Scientist: A tryptophan sits midway along a helix of our target, a phospholipase A2 from Streptosporangiaceae, and a 78-residue helical minibinder is modelled against it.

The target is: MRPVRRRRPCPPPRRRGRRRRAGKAHTSALSGFTQPTSASAASWLSAWQNQAAWAAYAFDWSTDLCSTSPDQPLGYDFRTPCRRHDFGYRNYKAVNQFPSNKSHVDDAFYFDMKQVCARYSGVSKSTCDGLAWTYYQAVRQFGSLNVTQAQIDRVRVNTERAAQNAEA

The starting binder is: EDDLDKLLAEGQKKLDEIIEEAKKNPPDPDSYREAMKIFFEAGFETFEKLLEFEGVSKEEIERIIKALREEFKDIIPQ

The two are predicted to dock like this:
């Protein structure tokens, strides 16, 4: 669904810039779904459970959960936190606003995992909190929990090519 | 509560320093892989300190961290 705020919706044959540039309603909804607060998490969850009601916004709801990192490390269920984190990443990247919004999306991830942990006590809660902290630090530095051998190998190949070009 | 926050902030600072030190060198696959390994190992050290702060015995902490390293072996090979 495209918003019809202007009479002339698409003079050029391609509307790439308009579709790539979020309107105020889209930006407000995306921001409201990706904050480190209970209200934000609840509103996102409600929207995720009723995606058809949001079809006009064309959000990317896809996810690979926690990627190659465990979705339920030691039995702690981080699947929903990883889904909301993927939502923030994928949708901010789709509108070219990811660098300035990465930090609050990562903070929302940590908030969500800490909410999972709040249901436990004693050693079990401390273990969950430590895992949540570790996952949070990983996304801060690497941008995902998907640090695979293939990604490491791709960085290695690109580094070797850069070194060869510098010597030529 | 405040002591826990300080412990996690110290851990975060250590992780940030590890990454900033790794960025000072030109990109190198072996250096990048080693930096990632060091990063996650330092993260698990802060995790150990968290468990110690909560009064978990050293024997139980060792079992928890061993189980965690096994689950993360694809990220931390060796």
């Amino acid at each position: 669904m495209r918003p019809v705020r202007r009479r002339r919706p698409c003079p050029p044959p391609r509307r790439r810039g308009r579709r790539r540039r979020a309107g105020k309603a889209h930006t407000s909804a995306l921001s409201g779904f990706t904050q480190p607060t209970s209200a934000s998490a609840a509103s996102w969850l409600s929207a995720w459970q009723n995606q058809a009601a949001w079809a006009a916004y064309a959000f990317d709801w896809s996810t690979d959960l926690c990627s190659t990192s465990p979705d339920q490390p030691l039995g702690y269920d981080f699947r929903t936190p990883c889904r909301r984190h993927d939502f923030g990443y994928r949708n901010y990247k789709a509108v070219n606003q990811f660098p300035s919004n990465k930090s609050h999306v990562d903070d929302a991830f940590y908030f969500d995992m800490k909410q999972v942990c709040a249901r436990y006590s004693g050693v079990s809660k401390s273990t969950c909190d430590g895992l949540a902290w570790t996952y949070y630090q990983a996304v801060r530095q690497f941008g995902s929990l998907n640090v695979t051998q293939a990604q490491i190998d791709r960085v290695r190949v690109n580094t070797e090519r850069a070194a060869q070009n510098a010597e030529a | 509560e405040d002591d826990l926050d300080k412990l996690l902030a110290e851990g975060q600072k250590k992780l940030d320093e590890i990454i900033e030190e790794a960025k000072k060198n030109p990109p190198d696959p072996d250096s990048y892989r080693e930096a990632m390994k060091i990063f996650f190992e330092a993260g698990f050290e802060t995790f150990e300190k968290l468990l110690e702060f909560e009064g978990v015995s050293k024997e139980e902490i060792e079992r928890i961290i061993k189980a965690l390293r096994e689950e993360f072996k694809d990220i931390i090979p060796q």

How do we judge an edit?

Colleague: Against the reference, the best design so far. Every structure and every verdict on binding comes from a prediction, with nothing measured. At the start, the binder's L8, L15 and T46 surround that tryptophan, W133.

Scientist: Suppose I claim that the Q12E variant binds better than the start. Do you agree?

Colleague: I agree, it is predicted to bind far better, and it becomes the reference. In the binder's first helix, Q12 hydrogen-bonds to target Q137 and rests against R140. Glutamate loses that hydrogen bond but still touches Q137 and forms a salt bridge with R140. Adding a complementary charge at the same reach probably explains the gain.

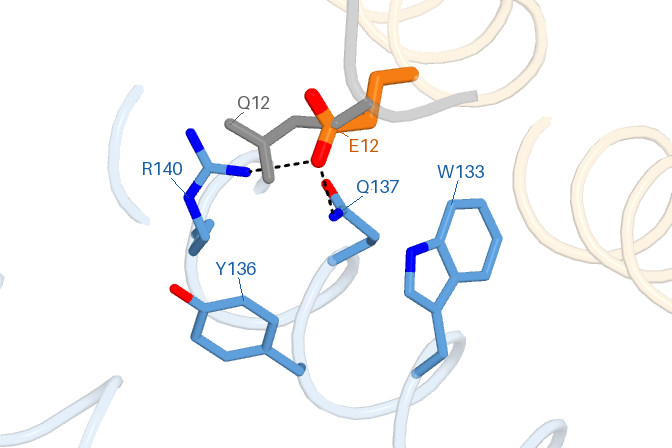
Q12E, with the old side chain gray, the new one orange, and target W133, Y136, Q137 and R140 blue. The close-ups each come from a single predicted structure, whose polar contacts are dashed; the text goes by what most predictions agree on, which may be fewer bonds.

Scientist: Tell me whether F47W affects binding.

Colleague: It seems to: predicted binding weakens sharply. F47, in the binder's second helix, lies against target T127, G130 and L131. The variant cannot be placed reliably, so its contacts are unknown, but the larger ring may not fit so close to the target's helix.

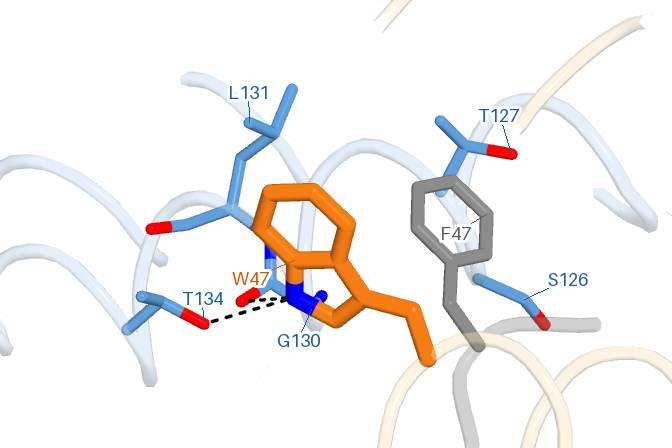
F47W beside target S126, T127, G130, L131 and T134.

Scientist: Is E12D/G43L likely to make the binder stickier?

Colleague: No, it is expected to be far less sticky, and again no trustworthy pose emerges. Aspartate shortens the side chain that reaches target R140, while leucine adds bulk where the second helix's G43 only grazes target W133 and T134. Either edit could be responsible.

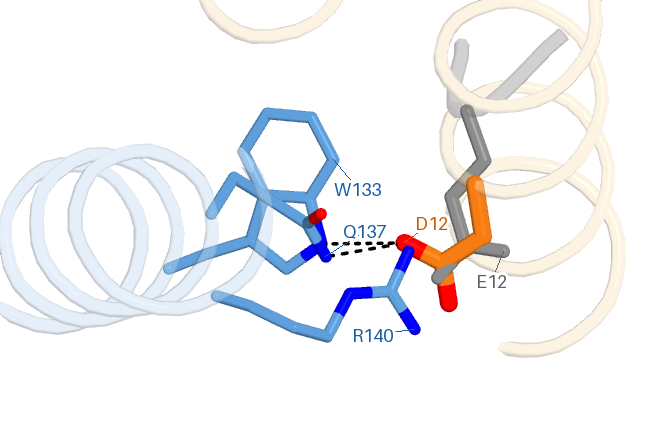
E12D beside target W133, Q137 and R140.

Scientist: True or false: T46F/E71V would cost some binding.

Colleague: True, much of the predicted binding is lost. Binder position 46 still touches target W133. In the third helix, valine keeps E71's contacts with target loop residues P73 and L74 and adds P70. However, the pose shifts and binder F40 leaves target T134. The trial cannot apportion blame between the edits.

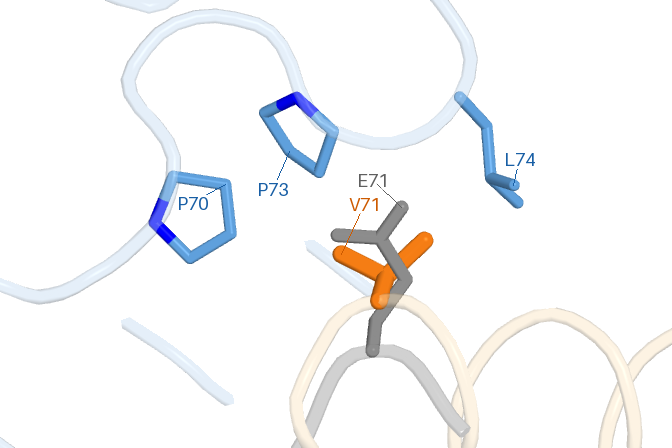
E71V near target P70, P73 and L74, with the old binder laid onto the new pose.

Scientist: E71L would impair recognition of the target. True?

Colleague: True, and severely, by the prediction. Leucine also adds target P70, but the binder moves, gaining some contacts and losing others at target L74, V123 and T134. A hydrophobic side chain looks suited to this proline-rich loop, yet both tried here come with a shifted pose. Glutamate may help preserve the alignment.

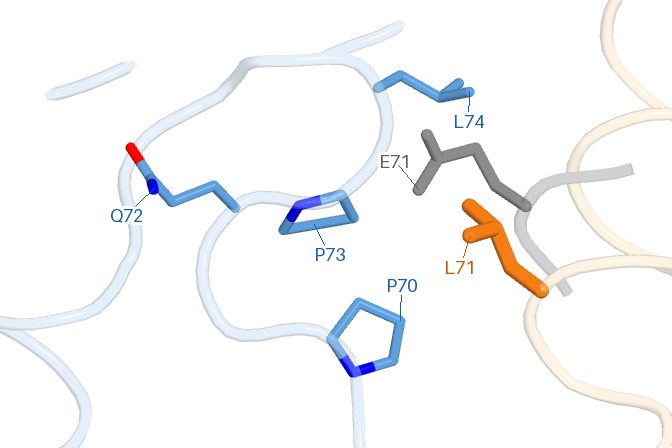
E71L beside target P70, Q72, P73 and L74.

Scientist: My claim is that F39L beats the reference. Agree or disagree?

Colleague: Disagree; it is modelled to bind worse. F39, in the second helix, spans target Q137, A138, Q141 and F142. Leucine keeps all but Q137, suggesting that the broad aromatic ring covers this patch better.

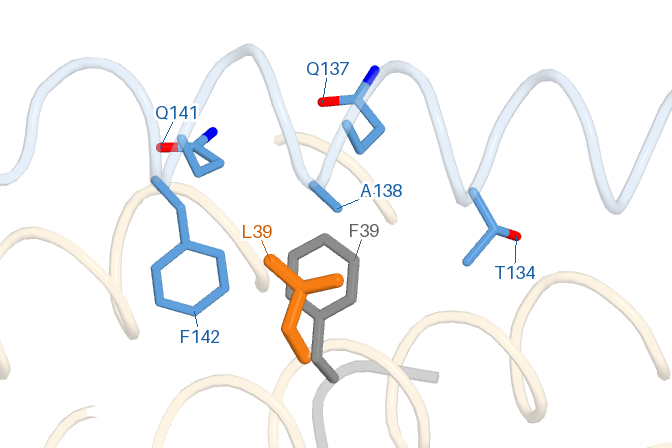
F39L among target T134, Q137, A138, Q141 and F142.

Scientist: Does Y32I affect how the binder binds?

Colleague: Apparently so: computed binding weakens greatly. In the reference, Y32 sits early in the second helix, against target F142. Isoleucine touches target V155 instead, and the pose shifts. In this design, the aromatic contact may help seat that end of the helix.

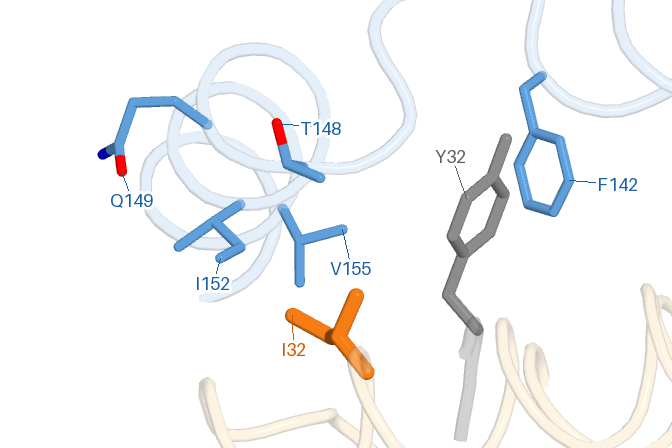
Y32I with target F142, I152 and V155.

Scientist: Would K23E make it stickier?

Colleague: No, less sticky is the prediction. K23, late in the first helix, leans on target S144 and L145, whereas glutamate finds no lasting partner. Lysine's longer hydrocarbon stretch may supply useful packing, though the charge reversal could matter too.

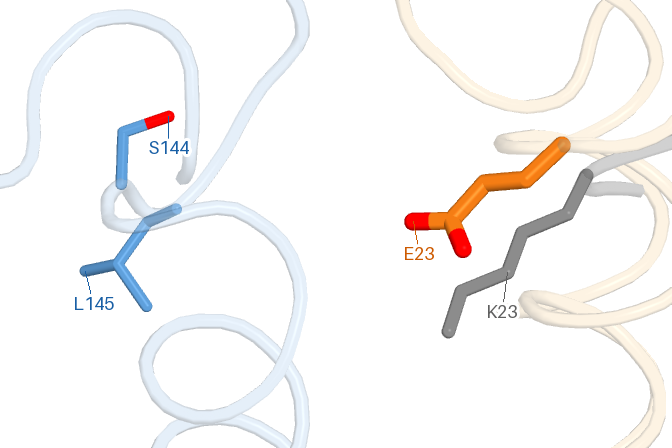
K23E near target S144 and L145.

Scientist: True or false: L68K would give up some binding.

Colleague: True, the predicted loss is large. L68, in the third helix, nestles against target L74 and L131. The variant has no dependable pose, plausibly because burying a charge between leucines is costly.

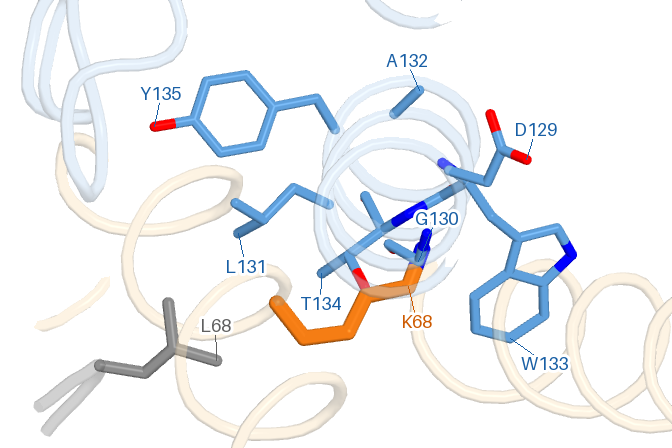
L68K near target L131, T134 and Y135, with the variant laid onto the earlier design's pose.

Scientist: D28E/F72V would impair recognition. Is that true?

Colleague: Yes, modelled recognition suffers badly. Binder position 28, in a loop, makes no stable contact either way. F72, in the third helix, bridges target P70, L131 and Y135, while valine reaches only T134 and Y135, and the binder shifts. Losing that bridge is a plausible cause, but the edits are not tested separately.

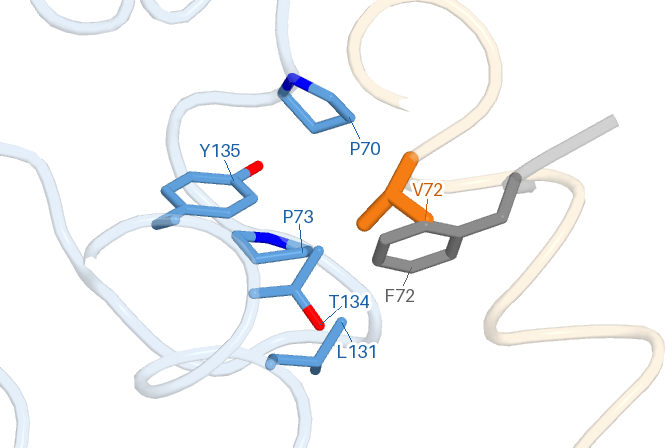
F72V among target P70, P73, L131, T134 and Y135.

Scientist: I claim that G43A gives a better binder than the reference. Agreed?

Colleague: Agreed, predicted binding improves, so the reference now carries Q12E/G43A. Like glycine, alanine only brushes target W133 and T134, so its own contacts don't explain the gain. Elsewhere, contacts with target P70, R140 and V147 are added, while binder Y32 leaves target F142. Alanine favors helices and may steady this one.

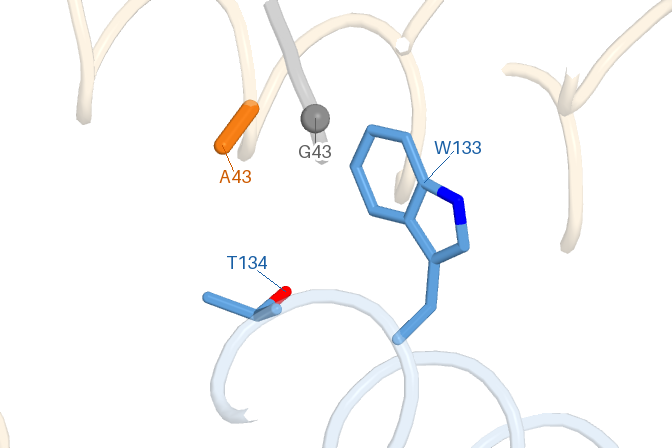
G43A beside target W133 and T134.

Scientist: Tell me whether L15I/M36K changes binding.

Colleague: It seems to: computed binding improves, and both edits join the reference. In the first helix, isoleucine keeps leucine's contacts with target W133 and Q137 and adds Q141. In the second, lysine stays on target F142 but loses methionine's contact with V147. The branched isoleucine may fit better, or lysine may suit the aromatic ring, but neither can be credited alone.

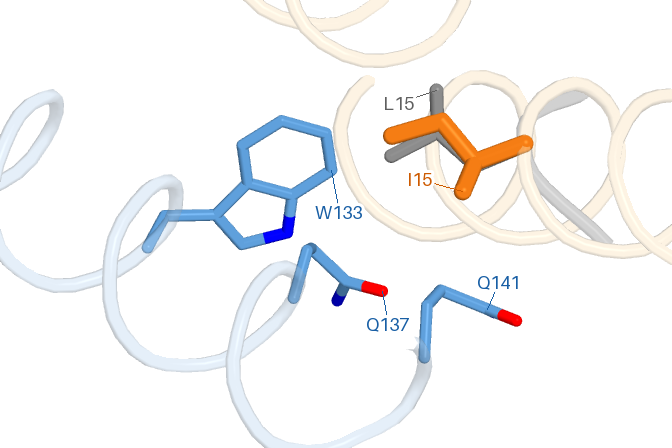
L15I beside target W133, Q137 and Q141.

Scientist: Is I18L/F72H likely to be stickier?

Colleague: No, it is predicted to be about unchanged, so the reference stays. Binder position 18 has no persistent target contact before or after. Histidine at 72 keeps target P70 and Y135, loses P73 and L131, and hydrogen-bonds to Y135. Binder E71 also gains a hydrogen bond to the backbone of target L74. These polar contacts may offset the lost packing.

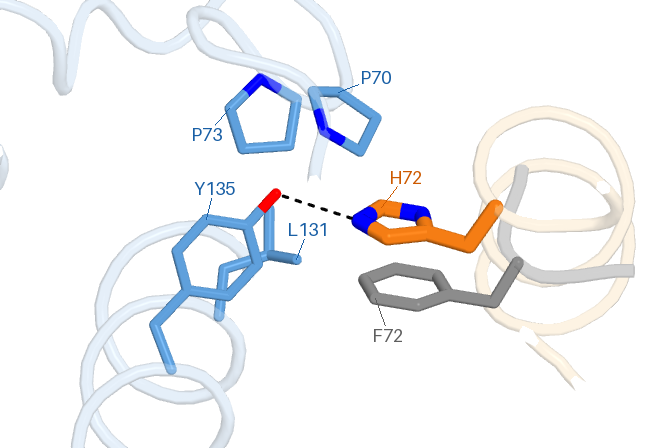
F72H among target P70, P73, L131 and Y135.

Scientist: True or false: E12D alone would cost binding.

Colleague: True, a great deal of it in the prediction. Aspartate hydrogen-bonds to target W133 and Q137 but loses the salt bridge to R140, and binder I15 and D16 lose contacts with target Q141. The charge is the same, so reach appears decisive. This edit might also suffice to explain the E12D/G43L result, leaving leucine at 43 unjudged.

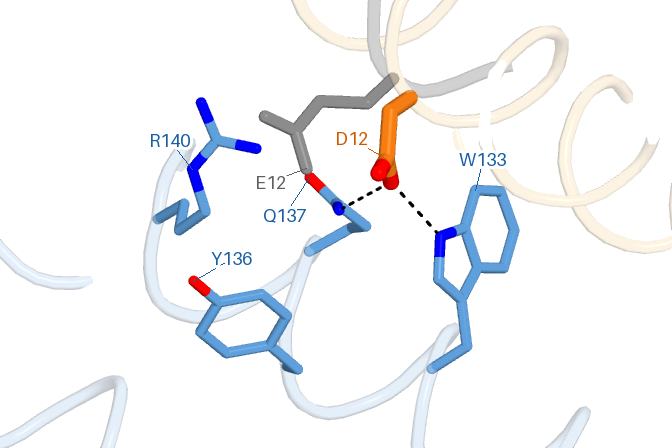
E12D beside target W133, Y136, Q137 and R140.

Scientist: On the present reference, Y32I would impair recognition. True?

Colleague: Not true; predicted recognition stays about steady, and the reference stands. Here Y32 touches target F142 and L145 and hydrogen-bonds to the backbone of N146, while isoleucine keeps only L145. Those contacts don't explain why a previously costly edit is now tolerated. Perhaps the edits adopted since make the binder less dependent on this tyrosine.

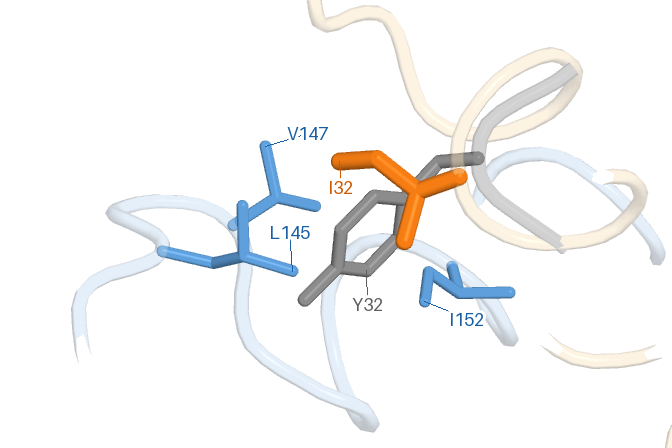
Y32I near target L145, V147 and I152, with the old binder laid onto the new pose.

Scientist: Which design comes out best overall?

Colleague: The one carrying Q12E/L15I/M36K/G43A, which has a confidently modelled interface and is predicted to bind far better than the start. Its sequence is: EDDLDKLLAEGEKKIDEIIEEAKKNPPDPDSYREAKKIFFEAAFETFEKLLEFEGVSKEEIERIIKALREEFKDIIPQ

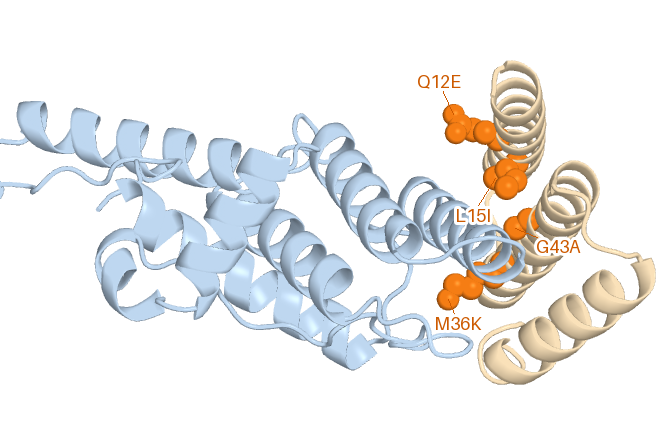
The final complex, with the target pale blue, the binder pale orange and side chains that differ from the start as orange spheres.

Scientist: So what does this target want from a binder?

Colleague: The predictions favor glutamate at binder position 12, long enough to pair with target R140, alongside hydrophobic cover of the target's helix from binder F39, F47 and L68. They favor alanine at 43, lysine at 23, and I15 with K36 as a pair. Facing the target's proline-rich loop, they favor keeping binder E71 and probably a ring at 72, either phenylalanine or histidine. The need for tyrosine at 32 depends on the rest of the design.

They disfavor shortening the acid at 12, reversing the charge at 23, trimming 39 to leucine, enlarging 47 to tryptophan, and putting lysine at 68 or leucine at 71. Reach and fit appear to count for more than simply adding hydrophobic contact.